Scientist: An aspartate on one of the target's loops faces a heavy-chain arginine, lysine and tyrosine all at once. It belongs to a YopX protein domain-containing protein from Bacillales, and the binder is an antibody Fv.

The target sequence is: MKNIKILKKGHVLENGSLFDETFGYGGDEYDSFIVQYDQEGTEHLFTGIIYDCYENGNLASYYVVKDGIKHGEMVQYYLNGQVKEIKYLNNNLLEGPQKE

The starting antibody is: VH: DVQLQESGPSLVKPSQTLSLTCSVTGDSSTIYGLSWIRKFPGNRLEYMGYVRYKGDTYYNPSLKSRISITRDTSKNQYYLDLNSVTTEDTATYYCANKQLNYWGQGTLVTVSA VL: DIVLTQSPATLSVTPGNSVSLSCRASQSVNDNVHWYQQKSHESPRLLIKAAFSLHSGIPSRFSGSGSGTDFTLSINSVETEDFGMYFCQQQFDKESTFGGGTKLEIK

Predicted structure:
Amino acid sequence: MKNIKILKKGHVLENGSLFDETFGYGGDEYDSFIVQYDQEGTEHLFTGIIYDCYENGNLASYYVVKDGIKHGEMVQYYLNGQVKEIKYLNNNLLEGPQKE
Amino acid sequence: DVQLQESGPSLVKPSQTLSLTCSVTGDSSTIYGLSWIRKFPGNRLEYMGYVRYKGDTYYNPSLKSRISITRDTSKNQYYLDLNSVTTEDTATYYCANKQLNYWGQGTLVTVSA
Amino acid sequence: DIVLTQSPATLSVTPGNSVSLSCRASQSVNDNVHWYQQKSHESPRLLIKAAFSLHSGIPSRFSGSGSGTDFTLSINSVETEDFGMYFCQQQFDKESTFGGGTKLEIK
């Protein structure tokens, strides 16, 4: 059995970002990347951890982003805090339709 | 804390230009671009295009020869012009931010002779 | 161009039961599918971002799943306020498209 490593919830909440109104999709002519907007509306490719929470504040999900592309683990939690699903993404999946 | 509101005519004749305004009030700092979407009778939604805060545009290819989306950042207003309308352009028109998480209330525009 | 096919077109449910709504893309869109609710006389409301991410303020009974071409919106224990139209939207490239919608109605 492979040891699946995911971040601790405390680390995510301390070091990650909520996907709020400062985030969106853009960065190229196809709006392909996760970006964060500055005060002048300029799009910047995001690198870091993005998370979302349930209404009660419990962590609902997180994922890792590198240069605007989901790259690494994506974790979903049930409302009770148990892990619901873990996925791993390779940024090569975002480069085009003819992937191996 | 941001509000979007569409305004403009509710009736337009065929072959005319449909012109709508989206006014942004409240905390406009959360608006980094503005999209127009329309809902046809029968509940079909169509993404029409957007303008970024910096001025870049994207237009749905099906509308590209007829559509113009512009902005006046000093007034916090965004504009839709759709040329040469037909009865098939009858729809409820919405403005929304580029991320589609803030929507205006929508305005019904009827195109009829 | 990417076509999103939503099924069923209409779904009748008794409040308290759970439902799943389907959205299928004509080609892979990775996880760039978003879900919206539109009640009568209201504007669309964002529910789910990027296939699974719950939008701020949306009740936890809503959840999303899927990737590639097949996506699902699930509503656990439907409440009377949940009736209305549900749309999926893809934003894989700048050519954004919506699905045809699913009407959720009281049984």

Colleague: That is target Asp31, numbering sequentially along each chain rather than by an antibody scheme. All the structures and binding effects here are computed estimates that experiments would need to confirm. Each round is compared with the baseline, the best design so far.

Scientist: Does heavy-chain Y32L, in CDR-H1, help or hurt?

Colleague: It is predicted to hurt badly. Tyr32 rests against target Tyr37 and Gly41, whereas the leucine design has no reliable pose, so its contacts can't be read. A flat ring may fit this surface better than a short, branched side chain. Tyr32 stays.

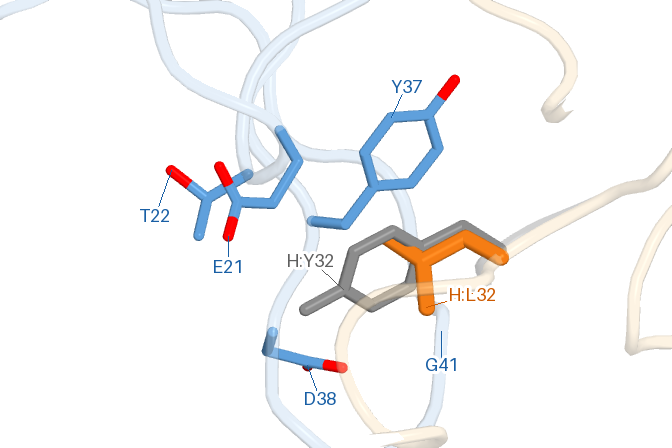
Heavy-chain Y32L near target Tyr37 and Gly41, with the old side chain gray, the new one orange and target residues blue. Each close-up shows one of several predicted models, with close polar atoms joined by dashes; the description keeps to bonds found in a majority of the models.

Scientist: Does heavy-chain Y32R undermine what the baseline already does well?

Colleague: Yes, the prediction is that it does. Arginine still lies against target Tyr37 but loses Gly41, and heavy-chain Gln99 drops its hydrogen bond to the backbone of target Glu21. New contacts nearby don't compensate. Together, these rounds suggest that the ring's shape matters, and we keep it.

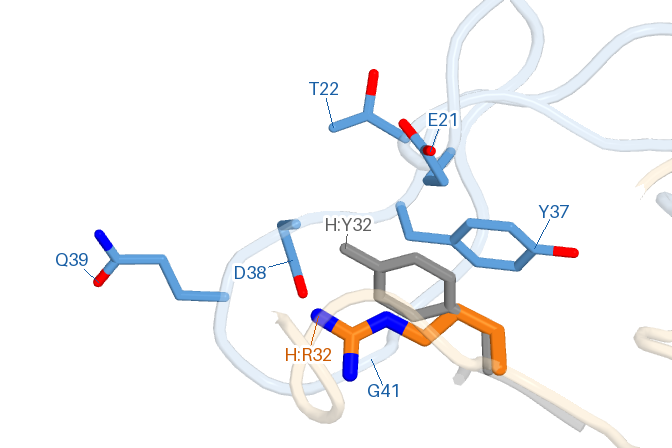
Heavy-chain Y32R with target Tyr37, Gln39 and Gly41.

Scientist: How does light-chain F52I, in CDR-L2, change affinity?

Colleague: Predicted affinity is about the same. Phe52 contacts target Tyr63, Met74 and Gln76, all on strands. Isoleucine keeps the latter two, and the light-chain backbone picks up hydrogen bonds to target Lys70 and Gln76. A nonpolar side chain without a ring seems adequate here, but with no gain, Phe52 remains.

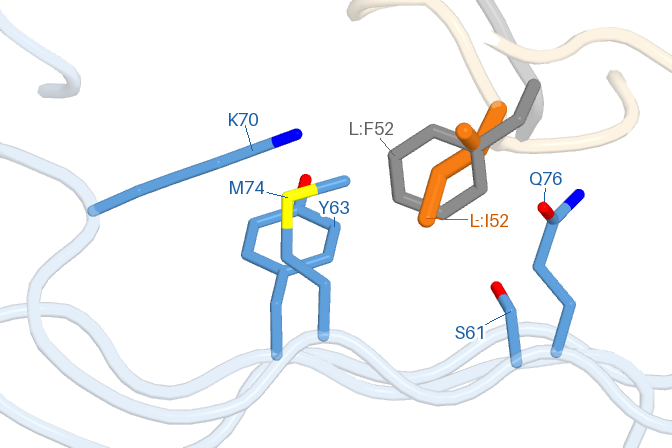
Light-chain F52I with target Tyr63, Met74 and Gln76.

Scientist: What is your verdict on heavy-chain Y53K: a help, a hindrance or neither?

Colleague: A help, as modelled. This CDR-H2 tyrosine leans on target Glu40, while the lysine only grazes target Gln39. Those contacts don't explain the gain, though a positive charge plausibly suits a loop carrying Glu40, with target Asp38 and Glu43 close in sequence. Y53K joins the baseline.

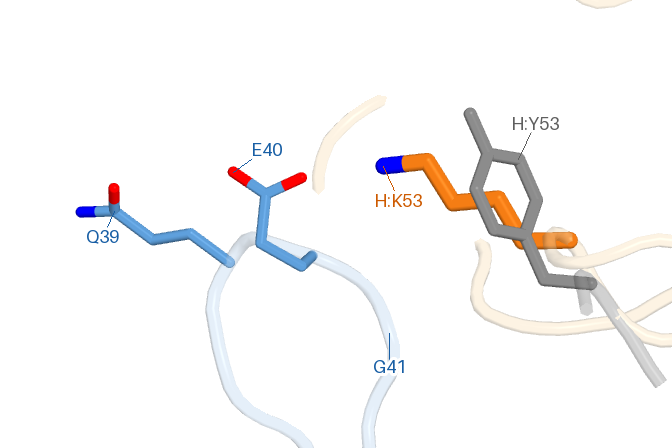
Heavy-chain Y53K with target Gln39, Glu40 and Gly41.

Scientist: Does light-chain S53N help or hurt?

Colleague: It hurts predicted binding. Ser53, in CDR-L2, hydrogen-bonds to target Asp52. The larger asparagine instead lies against target Tyr63 and bonds to it. That may be a poorer fit for this spot, even though new contacts also appear elsewhere. We keep the serine.

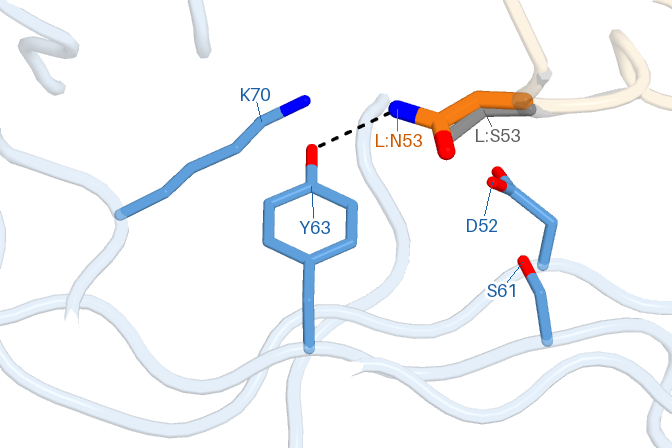
Light-chain S53N with target Asp52 and Tyr63.

Scientist: Does light-chain N30M undermine the baseline?

Colleague: Yes, computed binding is weaker. Asn30, in CDR-L1, has no lasting contact with the target, and methionine reaches target Asn91. An added contact doesn't account for a loss, although a greasy side chain against a polar amide may offer little. Asn30 stays.

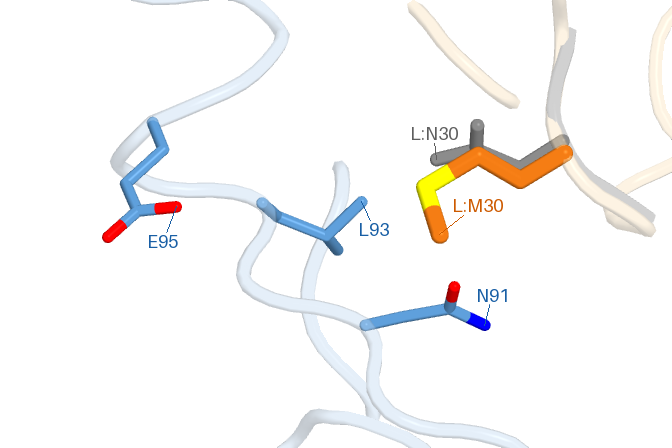
Light-chain N30M with target Asn91, Leu93 and Glu95.

Scientist: What does heavy-chain R52A do to affinity?

Colleague: It probably lowers it, going by the prediction. From CDR-H2, Arg52 forms salt bridges with target Asp31 and Glu43, and alanine reaches neither. Heavy-chain Tyr50 also loses its hydrogen bond to that aspartate. Heavy-chain Lys98 and light-chain Lys94 form new bridges to these acids, but apparently can't replace arginine's broad, charged guanidinium group. Arg52 is retained.

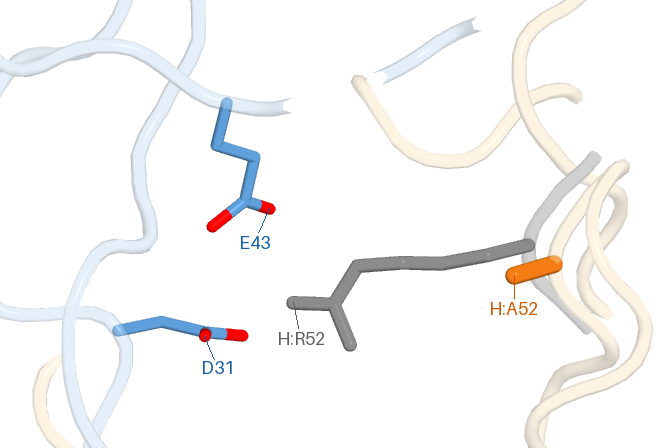
Heavy-chain R52A with target Asp31 and Glu43.

Scientist: And your verdict on light-chain L54I and D93S together?

Colleague: A predicted help. In CDR-L2, isoleucine sits against target Tyr54 just as leucine does. In CDR-L3, serine only brushes target Tyr30, as does the aspartate it replaces. Light-chain Phe92 gains contact with target Leu94. Removing a negative charge near target Glu29 and Asp31 could be favorable, as could a different fit against Tyr54, but neither mutation is tested alone. Both enter the baseline.

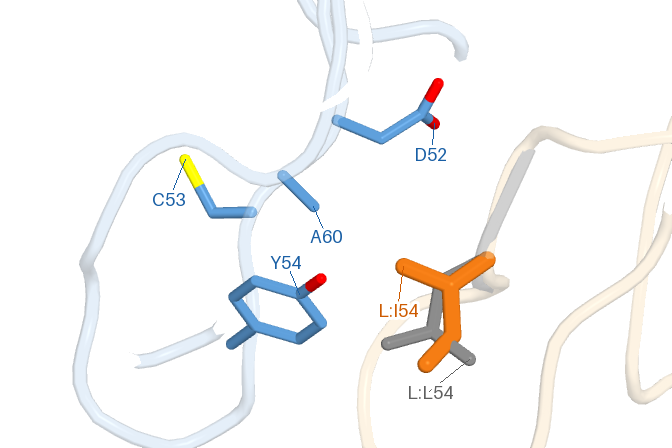
Light-chain L54I with target Asp52, Cys53, Tyr54 and Ala60.

Scientist: Does heavy-chain K53G help or hurt?

Colleague: The model says it hurts. In the current baseline, Lys53 hydrogen-bonds to the backbone of target Gln39. Glycine makes no stable contact, and neighboring heavy-chain Lys54 loses its bond to target Thr42. So the earlier gain probably reflects something lysine supplies, such as charge and reach, beyond simply removing tyrosine's bulk. Lys53 stays.

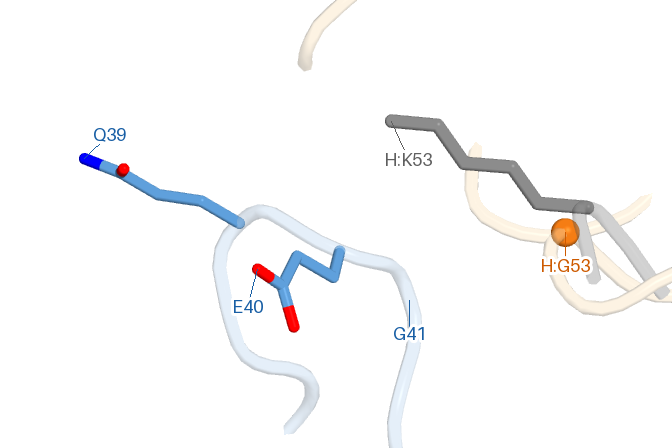
Heavy-chain K53G with target Gln39, Glu40 and Gly41.

Scientist: Does heavy-chain K98P, in CDR-H3, undermine the baseline's hold on the target?

Colleague: Yes, it is expected to weaken it. Lys98 makes a salt bridge with target Asp31 and a hydrogen bond to the backbone of target Tyr25. Proline makes neither, and extra packing around target Glu21 and Thr22 doesn't make up the difference. The lost amine is a likely cause, though proline also constrains the loop. The baseline is unchanged.

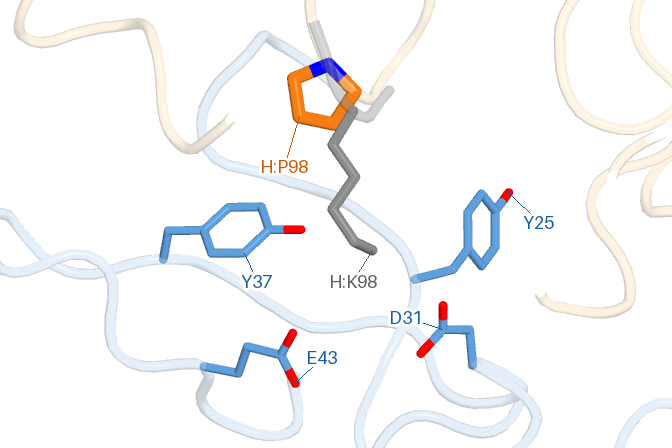
Heavy-chain K98P with target Tyr25, Asp31 and Glu43.

Scientist: How does light-chain N32Y affect affinity?

Colleague: It probably leaves modelled affinity unchanged. Both side chains at this CDR-L1 position touch target Tyr25, and tyrosine adds a hydrogen bond to the backbone of target Ser32. Meanwhile, light-chain Ser53 lets go of target Asp52, and light-chain Phe92 of target Leu94. The gains and losses may cancel. Asn32 remains.

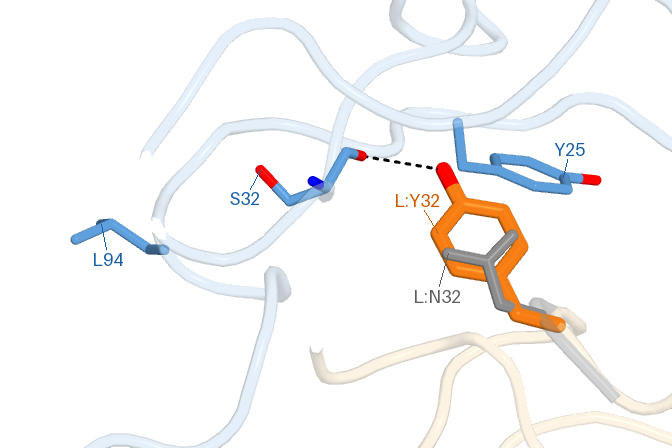
Light-chain N32Y with target Tyr25, Ser32 and Leu94.

Scientist: Is heavy-chain K98M a help, a hindrance or neither?

Colleague: A hindrance, by the prediction. Methionine is long and flexible like lysine, yet it too loses the links to target Asp31 and Tyr25. Since it lacks proline's backbone constraint, the simplest reading of both mutations is that this position needs the charged, hydrogen-bonding tip. We keep Lys98.

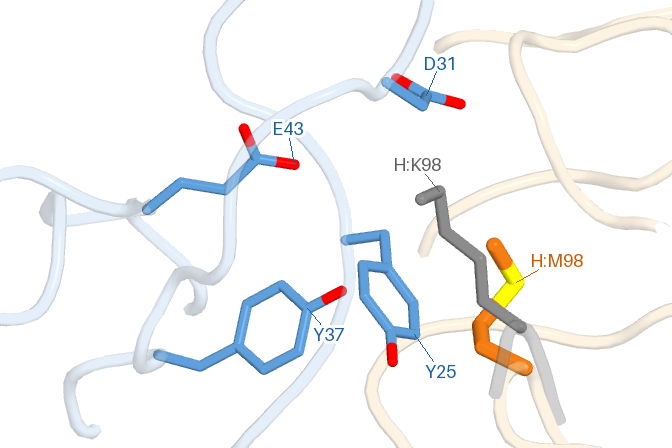
Heavy-chain K98M with target Tyr25, Asp31 and Glu43.

Scientist: Does heavy-chain N101F, also in CDR-H3, help or hurt?

Colleague: It helps computed binding. Asn101 hardly reaches target Glu21, whereas phenylalanine spreads across target Phe19, Asp20 and Glu21. Its ring probably covers nonpolar surface that the small amide leaves open. Heavy-chain Tyr32 also gains target Glu21 and Thr22, and heavy-chain Lys53 settles against target Glu40. The design improves despite losing some light-chain contacts, including the bond from Ser53 to target Asp52. N101F is carried forward.

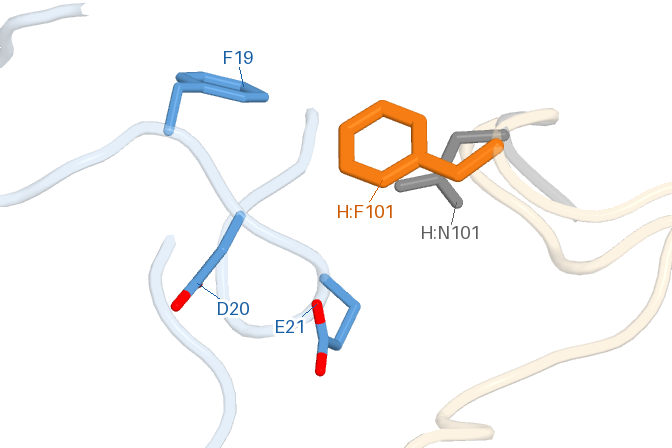
Heavy-chain N101F with target Phe19, Asp20 and Glu21.

Scientist: Does light-chain A50S undermine that baseline?

Colleague: No, it keeps pace in the prediction. Ala50, in CDR-L2, skims target Tyr25 and Lys70, and serine adds a hydrogen bond to Tyr25. A hydroxyl gives up bonds to water to make such a contact, which may be why there is no clear benefit. Ala50 stays.

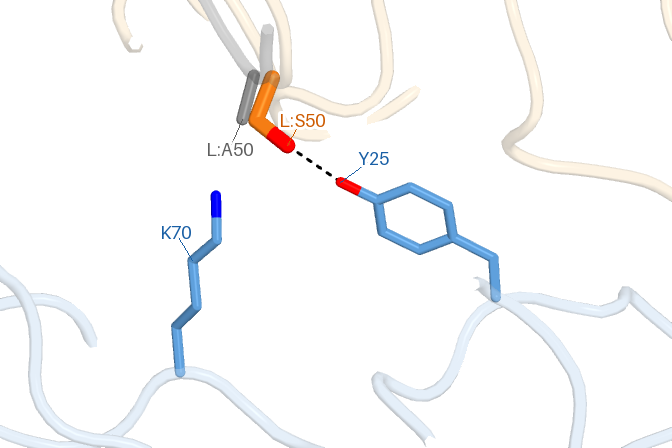
Light-chain A50S with target Tyr25 and Lys70.

Scientist: How does light-chain S28P change affinity?

Colleague: Little or no change is predicted. Neither residue at this CDR-L1 position holds a contact with the target. Along the same loop, light-chain Asn32 gains packing and a hydrogen bond with target Tyr25, while light-chain Asp31 loses its salt bridge to target Lys70. That looks like an even trade, and Ser28 is kept.

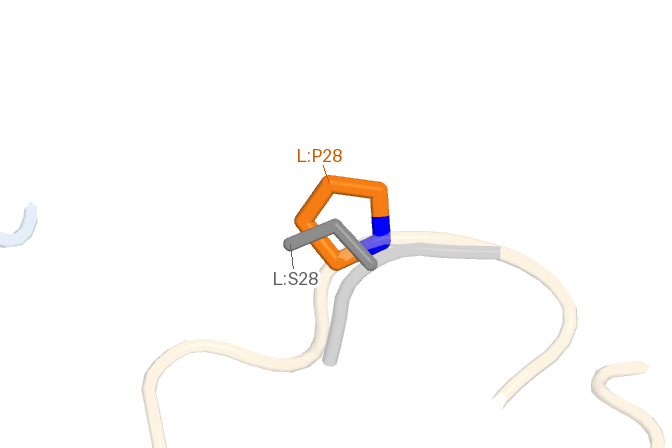
Light-chain S28P, with no target residue close enough to be drawn.

Scientist: Which design comes out best overall?

Colleague: The one with heavy-chain Y53K and N101F plus light-chain L54I and D93S. It is predicted to bind far better than the start, with a confidently modelled interface.

Its sequence is: VH: DVQLQESGPSLVKPSQTLSLTCSVTGDSSTIYGLSWIRKFPGNRLEYMGYVRKKGDTYYNPSLKSRISITRDTSKNQYYLDLNSVTTEDTATYYCANKQLFYWGQGTLVTVSA VL: DIVLTQSPATLSVTPGNSVSLSCRASQSVNDNVHWYQQKSHESPRLLIKAAFSIHSGIPSRFSGSGSGTDFTLSINSVETEDFGMYFCQQQFSKESTFGGGTKLEIK

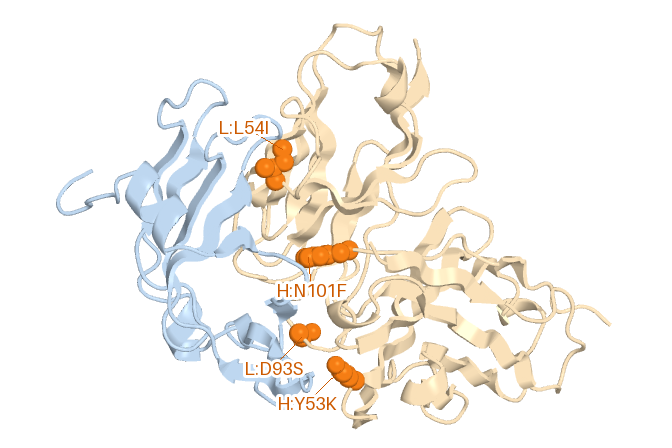
The final complex, with the target pale blue, the binder pale orange and side chains that differ from the start as orange spheres.

Scientist: So what does this target want from a binder?

Colleague: The predictions favor positive charge facing its acidic residues: heavy-chain Arg52 at target Asp31 and Glu43, heavy-chain Lys98 at that same aspartate, and heavy-chain Lys53 beside target Gln39 and Glu40. They also favor aromatic rings at heavy-chain 32, against target Tyr37, and heavy-chain 101, against target Phe19 through Glu21.

On the light chain, phenylalanine or isoleucine serves at 52, against target Met74 and Gln76, and serine is preferred to asparagine at 53. Ile54 and Ser93 are favored as a pair. Light-chain Lys49 at target Asp52 and light-chain Lys94 at target Tyr30 also contribute contacts, though neither is tested.

The models argue against stripping those heavy-chain charges, giving up the ring at heavy-chain 32, or placing methionine at light-chain 30. An extra contact alone is not enough, since the new hydrogen bonds from light-chain 32 and 50 bring no predicted gain.